The target is a stress-response A/B barrel domain-containing protein from Bacteroidota.

Target sequence: MKEEPVRHIVVLKFKDGASKEKVQQITDAFASLERKIPGITSFEHGVNNSQENLNKGFTHVFMVTFENIKARDAYLPHPEHQKFVELLTGSGILEDLFVVDFSLKLKK

Starting nanobody: QVQLQESGGGLVQPGGSLRLSCAASGSIRGFYLMGWYRQAPGKQREQVATINYNGILKYADSVKGRFTISRDNAKNTVYLQMNSLKPEDTAVYYCNAIYTNYNGVTRMSWGQGTQVTVSS

Modelled complex:
């Protein structure tokens, strides 16, 4: 029986004046996890372009898709994920983040 | 949003000791990561010490053997014991936490910082 995919959404708020080079370094490091951690079926990201001004200063959105809940649960403690979190918090440019996960309800 | 309040900074002579505290308040179901970071004038902020949800500790090479991070879960407080202080330890020390709130949302907060000055 096939389990539902899980979407893992990470949204970042950077400090004023954050360098574009450091933001790109974070983006590249995050993207590299797809190659290093099993169970990731896609990695997508972008910069907020909503005109409603309801983003509360959060600008960069990352969506990791896992094949199922087991893959997401294994990702969270994975050493490569922990290394990425240390890079993120140690970068000096991050002000805040938020994370939400949900199971994808597939239509037929 | 969770508030982090640092205390314990000050002026100390080389070789001396200080203990920093960071008290967290607000909607906290649990902590994913807590830690201490520092920033000297003209330098980038650097990680000093962290403790994760499994209790795994990590230290910057420059402070290993001299600094100890610890946590009191009952008080939602993290500590940094700094021994054998050197002039190069002079910096503003910031507390950081990645936590899950009562709504199940993971967030991050920084403290305001506490100054540590090591000088003769």
């Amino acid at each position: 029986m096939k389990e539902e995919p899980v979407r893992h959404i990470v949204v970042l708020k950077f400090k004023d004046g954050a360098s574009k080079e450091k933001v790109q370094q974070i983006t590249d490091a995050f993207a590299s996890l797809e190659r290093k951690i099993p169970g990731i079926t896609s990695f997508e990201h972008g910069v907020n372009n909503s005109q409603e001004n309801l983003n509360k200063g959060f600008t960069h959105v990352f969506m990791v898709t896992f094949e199922n809940i087991k893959a997401r649960d294994a990702y969270l403690p994975h050493p490569e994920h922990q290394k990425f979190v240390e890079l993120l918090t140690g970068s000096g440019i991050l002000e805040d983040l938020f994370v939400v996960d949900f199971s994808l309800k597939l239509k037929k | 949003q969770v508030q982090l309040q640092e205390s314990g900074g000050g002026l100390v002579q080389p070789g001396g000791s200080l203990r920093l505290s960071c008290a967290a308040s607000g909607s906290i179901r649990g902590f994913y990561l807590m830690g201490w970071y520092r920033q000297a004038p003209g330098k980038q902020r650097e990680q000093v010490a962290t403790i994760n949800y499994n209790g795994i500790l990590k230290y910057a090479d420059s402070v290993k053997g001299r600094f100890t991070i610890s946590r009191d879960n009952a008080k939602n407080t993290v500590y940094l014991q700094m021994n054998s202080l050197k002039p190069e330890d002079t910096a503003v020390y910031y507390c950081n936490a990645i936590y899950t709130n009562y709504n199940g949302v993971t967030r991050m907060s920084w403290g305001q910082g506490t100054q540590v000055t090591v000088s003769s």

The site combines a helical surface, including target Leu76, Gln82, Val85, Glu86 and Thr89, with a strand running from Glu95 to Val100. The nanobody's CDR3 lies along the strand, while CDR1, CDR2 and framework residues meet the helical surface. Numbering is sequential along each chain, and every swap is in the binder. The structures and binding outcomes are computational estimates, and none has been measured.

## Variant 1: I98V+V105K

In CDR3, Ile98 rests against target Thr89, and Val105 grazes target Phe98 and Val99. The pair of swaps is predicted to be harmful. Val98 meets target Val85 instead, Lys105 only brushes Val99, and binder Arg107 loses its salt bridge to target Asp96 and its contact with Phe98. A looser hold on the strand may be responsible, though neither swap can be singled out.

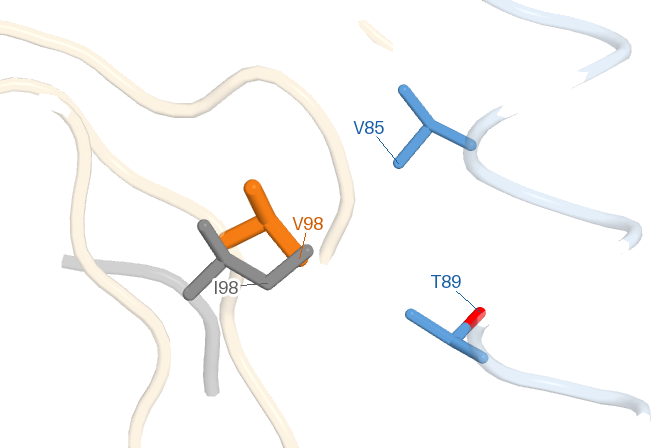
I98V is shown with the old side chain in gray, the new one in orange, and target Val85 and Thr89 in blue. In every panel, a dashed line is a polar contact in that particular model; the discussion ignores those that don't recur across predictions.

## Variant 2: Y53S

Tyr53 in CDR2 lightly touches target Leu76, Pro77 and Gln82. Serine is predicted to be harmless but offers no gain, so it is not kept. It makes no lasting contact, suggesting that the ring contributes little in the starting pose.

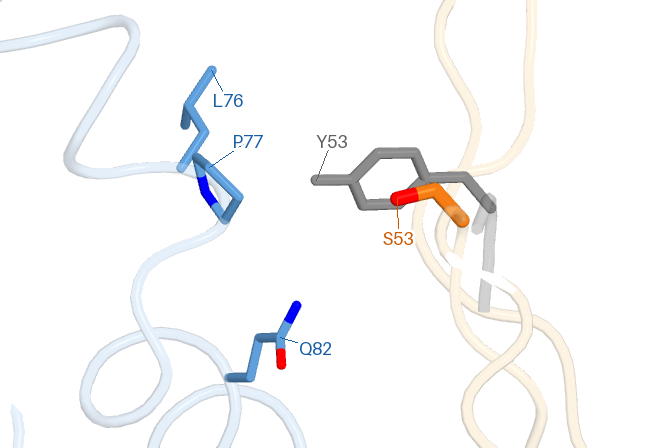
Y53S is shown with target Leu76, Pro77 and Gln82.

## Variant 3: N96D

Asn96 in CDR3 just reaches target Thr89. Aspartate gives a poorer predicted binder. That contact disappears, and binder Met108 loses its packing against target Glu95 and Leu97. A negative charge may be unwelcome so near the interface and the acidic end of the strand.

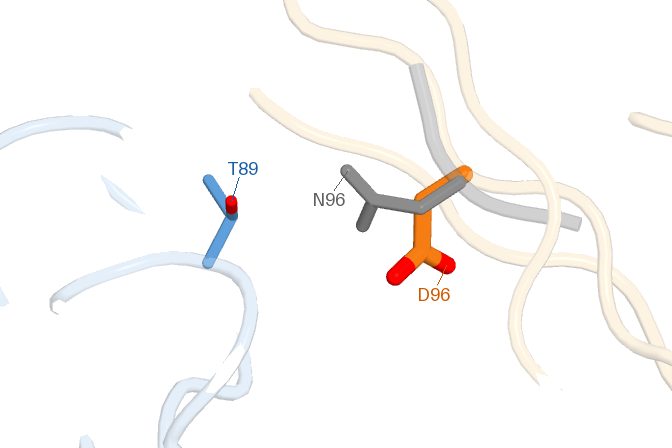
N96D is shown beside target Thr89.

## Variant 4: N52S

Asn52 in CDR2 skims target Gln82. With serine, predicted binding is about the same, and the starting sequence remains the working design. Ser52 has no stable partner, so the original contact probably matters little.

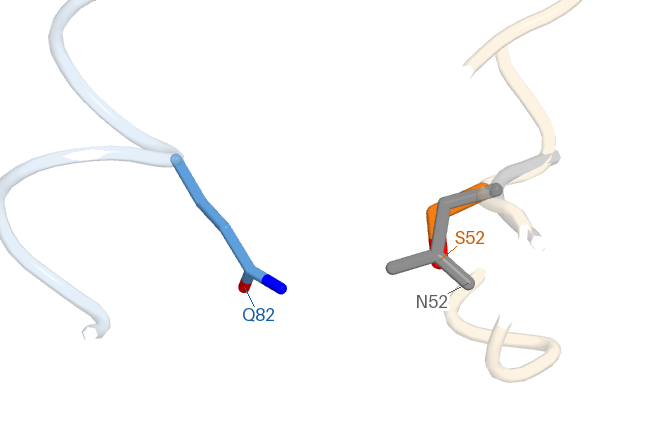
N52S is shown beside target Gln82.

## Variant 5: F31Y

Phe31 in CDR1 has no persistent contact with the target. Adding a hydroxyl is predicted to be helpful, and F31Y enters the working design. Tyr31 also lacks a partner, but binder Leu33 now packs against target Val85, while binder Thr50 and Asn54 hydrogen-bond to target Glu86 and the Pro77 backbone, respectively. The effect appears indirect, perhaps through the way the loops settle.

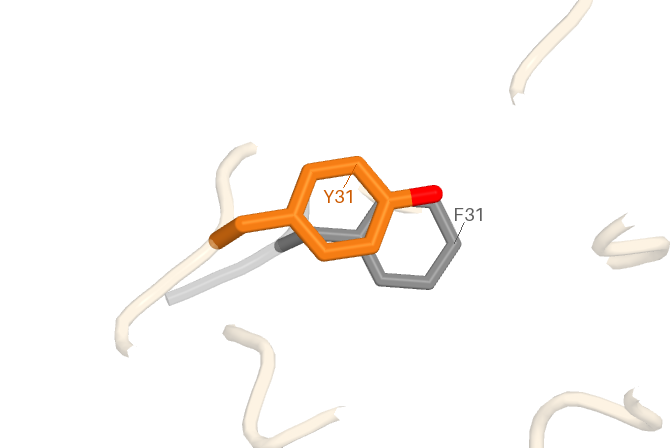
F31Y is shown with no target residue near enough to draw.

## Variant 6: N52M+Y53P

In the working design, binder Asn52 grazes target Gln82 and Glu86, while Tyr53 lies against Pro77 and bonds through its backbone to Gln82. This variant is a far poorer predicted binder. Met52 packs against Gln82, but Pro53 disengages, and binder Leu33 loses target Val85, Glu86 and Thr89. Proline restricts the backbone and lacks an amide hydrogen, so it may distort CDR2, although methionine could share the blame.

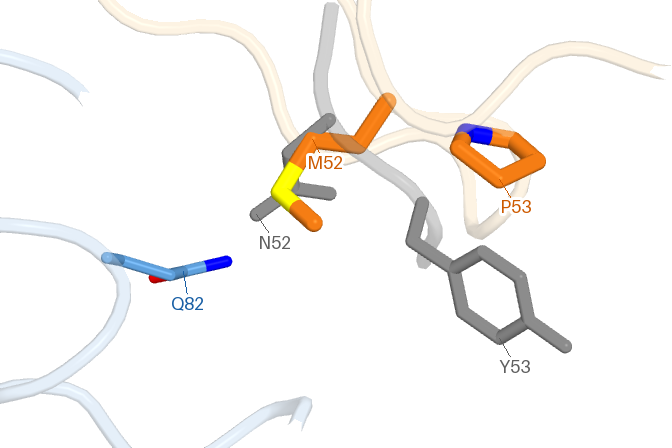
N52M+Y53P is shown near target Gln82, with the old binder overlaid on the new pose.

## Variant 7: N52H+I98L

Binder Asn52 lies at the fringe of target Gln82 and Glu86, and Ile98 contacts Thr89. Together these swaps are predicted to be harmful. His52 packs against both of its neighbours and hydrogen-bonds to Glu86, and Leu98 keeps Thr89. However, binder Leu33 loses target Val85 and Glu86, and Asn54 loses its bond to Pro77. These losses may outweigh the local gains.

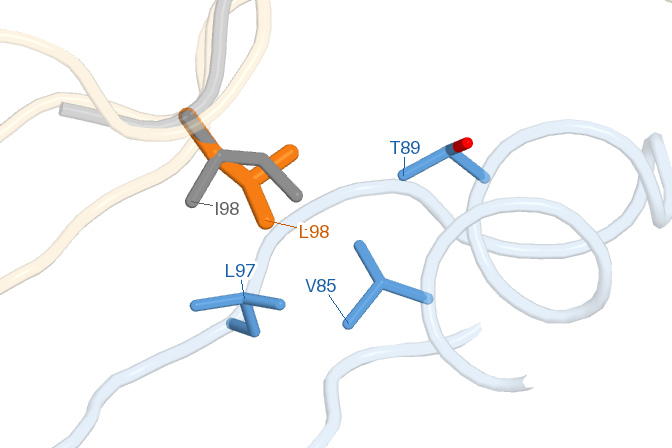
I98L is shown with target Val85, Thr89 and Leu97.

## Variant 8: N54S

Asn54 in CDR2 hydrogen-bonds to the backbone of target Pro77. Serine makes a poorer predicted binder. The bond is lost, as is the packing of binder Leu33 on the helix. Serine is plausibly too short to maintain a link that steadies the loops.

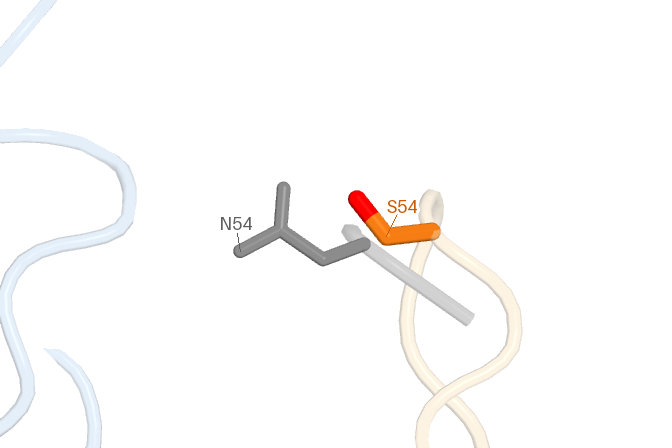
N54S is shown with the old binder overlaid on the new pose and no target residue near enough to draw.

## Variant 9: L33W

Leu33 in CDR1 sits against target Val85, Glu86 and Thr89. Tryptophan yields a better predicted binder and is carried forward with F31Y. It keeps those contacts and adds a hydrogen bond to Thr89, probably suiting this partly polar patch because indole offers both a broad face and a donor. Binder Gln47 and Ile98 gain packing on target Glu86 and Leu97, respectively, though binder Thr50 loses its bond to Glu86.

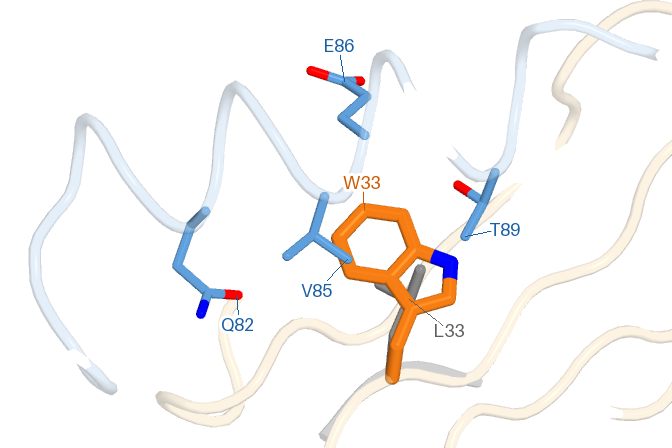
L33W is shown with target Gln82, Val85, Glu86 and Thr89.

## Variant 10: Y53I+K58N

In CDR2, Tyr53 now covers target Leu76 and Pro77 and bonds to Gln82, while Lys58 forms a salt bridge with target Glu86. The combination is predicted to be harmless, without a gain, and is set aside. Ile53 retains Pro77, and Asn58 hydrogen-bonds to Glu86. These partial replacements, with new bonds from binder Tyr32 to target Leu76 and His81, may offset what is lost.

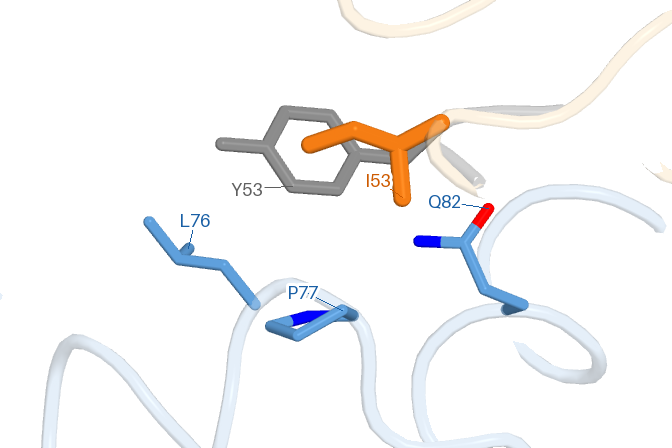
Y53I is shown with target Leu76, Pro77 and Gln82.

## Variant 11: G55D+V105I

Gly55 in CDR2 has no regular partner, and Val105 in CDR3 brushes target Phe98 and Val99. The result is a poorer predicted binder. Asp55 remains unengaged and Ile105 packs against Phe98, but binder Trp33 loses target Thr89, and Gln47 loses a hydrogen bond to Glu86. Replacing a flexible glycine with a charged residue may shift the neighbouring loops.

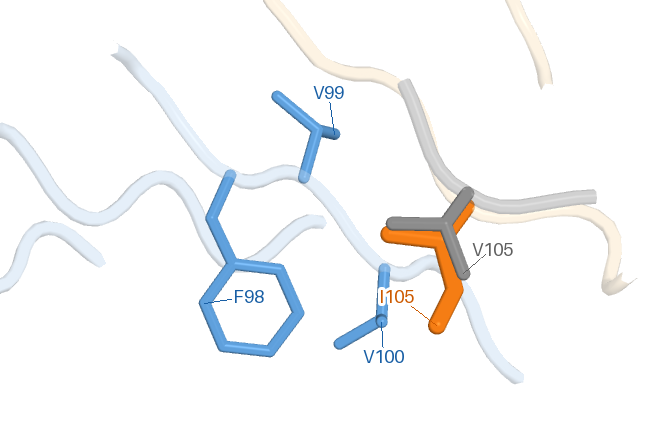
V105I is shown with target Phe98, Val99 and Val100.

## Variant 12: V105I

Here binder Val105, at the margin of target Phe98 and Val99, changes alone. Isoleucine is predicted to be neutral and is not retained. It only grazes Phe98. The preceding setback therefore probably comes from G55D, alone or in combination.

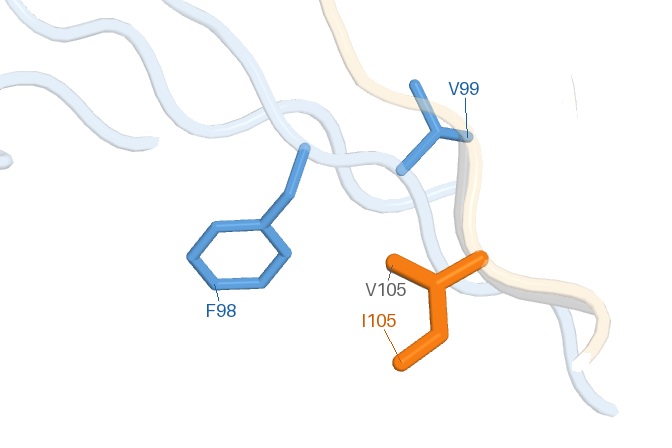
V105I is shown with target Phe98 and Val99.

## Variant 13: Y53Q

Binder Tyr53 rests on target Leu76 and Pro77, with a backbone bond to Gln82. Glutamine is predicted to be harmful. It scarcely reaches Leu76 and Pro77, the backbone bond disappears, and binder Trp33 and Gln47 lose their hydrogen bonds to the helix. Serine was tolerated before Tyr53 had settled against this patch, so nonpolar packing here seems to matter more in the current pose.

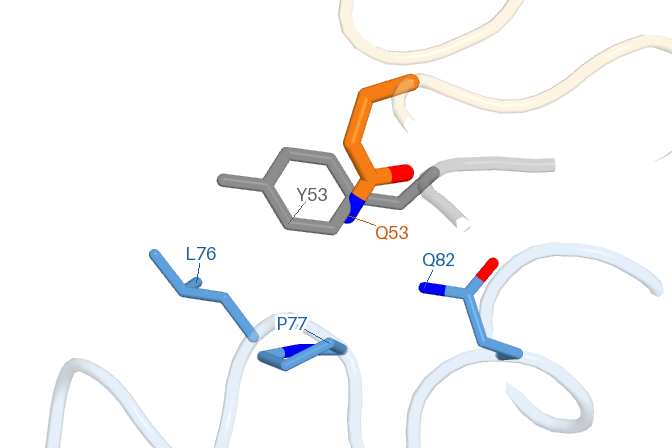
Y53Q is shown with target Leu76, Pro77 and Gln82.

## Variant 14: K58G

Binder Lys58 lies against target Glu86 and pairs with its charge. Removing the side chain produces a poorer predicted binder. Gly58 makes no sustained contact, binder Trp33 loses target Thr89, and Gln47 loses its bond to Glu86. Since asparagine was tolerated alongside Y53I, a polar partner for Glu86 may matter more than the charge itself.

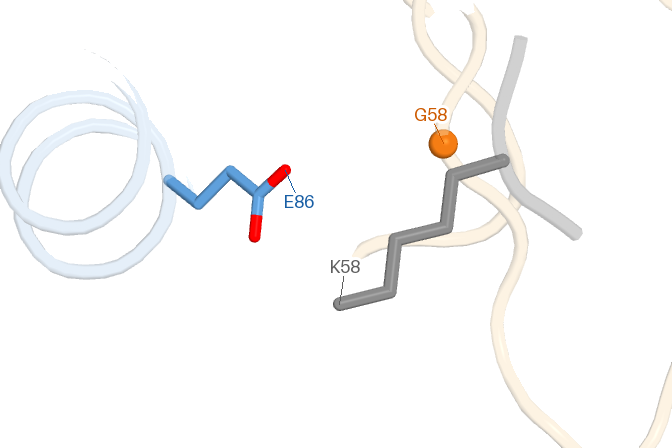
K58G is shown beside target Glu86.

## Variant 15: N96L+T106V

In CDR3, Asn96 lightly touches target Thr89, while Thr106 packs against target Val99 and pairs with it backbone to backbone. These swaps are predicted to be helpful, and both join the working design. Leu96 packs against Thr89, and Val106 preserves both interactions with Val99. Binder Arg107 gains a bond to the backbone of target Leu97, while Met108 loses one to Asp96. Better nonpolar packing is a plausible reason, but the credit cannot be divided.

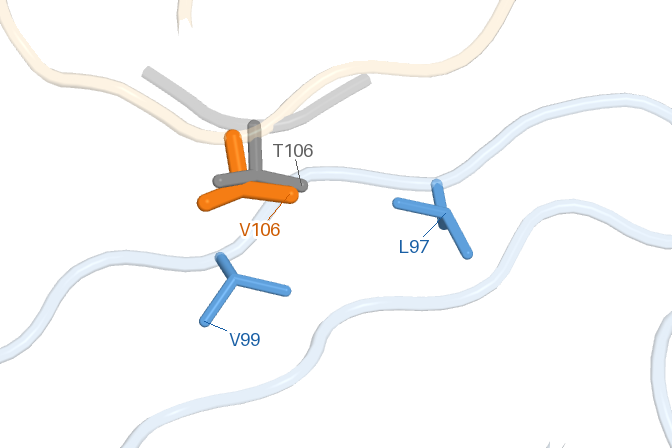
T106V is shown with target Leu97 and Val99.

## Variant 16: Y53R+V105H

Binder Tyr53 engages target Leu76, Pro77 and Gln82, and Val105 now rests on target Val100. The pair is predicted to be very harmful and is discarded. Arg53 keeps the tyrosine's contacts, but His105 leaves the surface. Binder Ile98 loses target Leu97, and Arg107 loses both its salt bridge to Asp96 and its bond to Leu97. The pattern suggests disruption along the strand, although neither swap is tested alone.

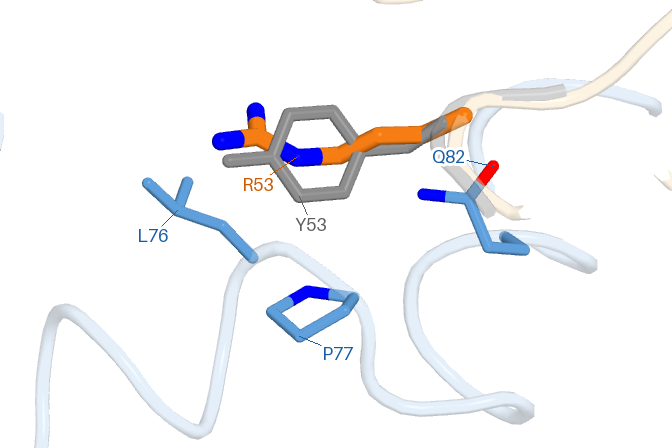
Y53R is shown with target Leu76, Pro77 and Gln82.

## What the target favors

The best design is F31Y+L33W+N96L+T106V, a far better predicted binder than the start, with a confidently modelled interface.

Final sequence: QVQLQESGGGLVQPGGSLRLSCAASGSIRGYYWMGWYRQAPGKQREQVATINYNGILKYADSVKGRFTISRDNAKNTVYLQMNSLKPEDTAVYYCLAIYTNYNGVVRMSWGQGTQVTVSS

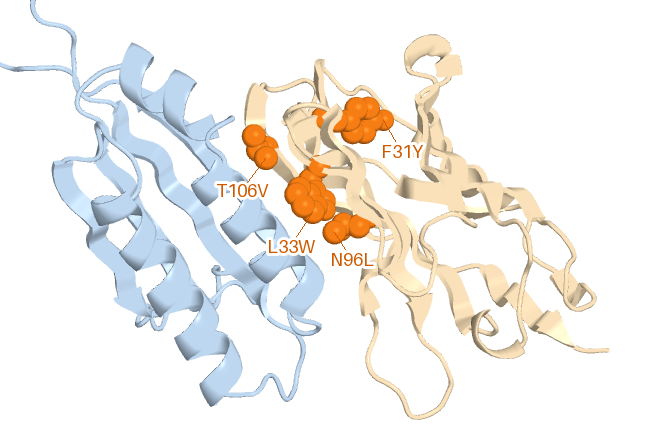
The final complex is shown with the target in pale blue, the binder in pale orange, and the changed side chains as orange spheres.

On the helical surface, the predictions favor a large aromatic donor, binder Trp33, over target Val85, Glu86 and Thr89, with binder Tyr37 and Leu96 also meeting Thr89. Target Glu86 suits polar partners such as binder Gln47 and Lys58. Near target Pro77, the preference is for a side chain that packs well at binder position 53 and a hydrogen-bonding asparagine at 54. Binder Tyr31 appears to help indirectly.

Along the strand, the favored binder pairs its backbone at position 106 with target Val99 and supplies nonpolar packing through Ile98, Val105, Val106 and Met108. Its Arg107 answers the charge of target Asp96, and its Trp110 bonds to the backbone of Leu94.

In the binder, the predictions argue against aspartate at 96, serine at 54, glutamine at 53 and glycine at 58. Paired swaps also cast doubt on proline at 53, aspartate at 55, and lysine or histidine at 105. New local contacts tend to bring no predicted benefit when binder residue 33 loses its hold on the helix or CDR3 loosens from the strand.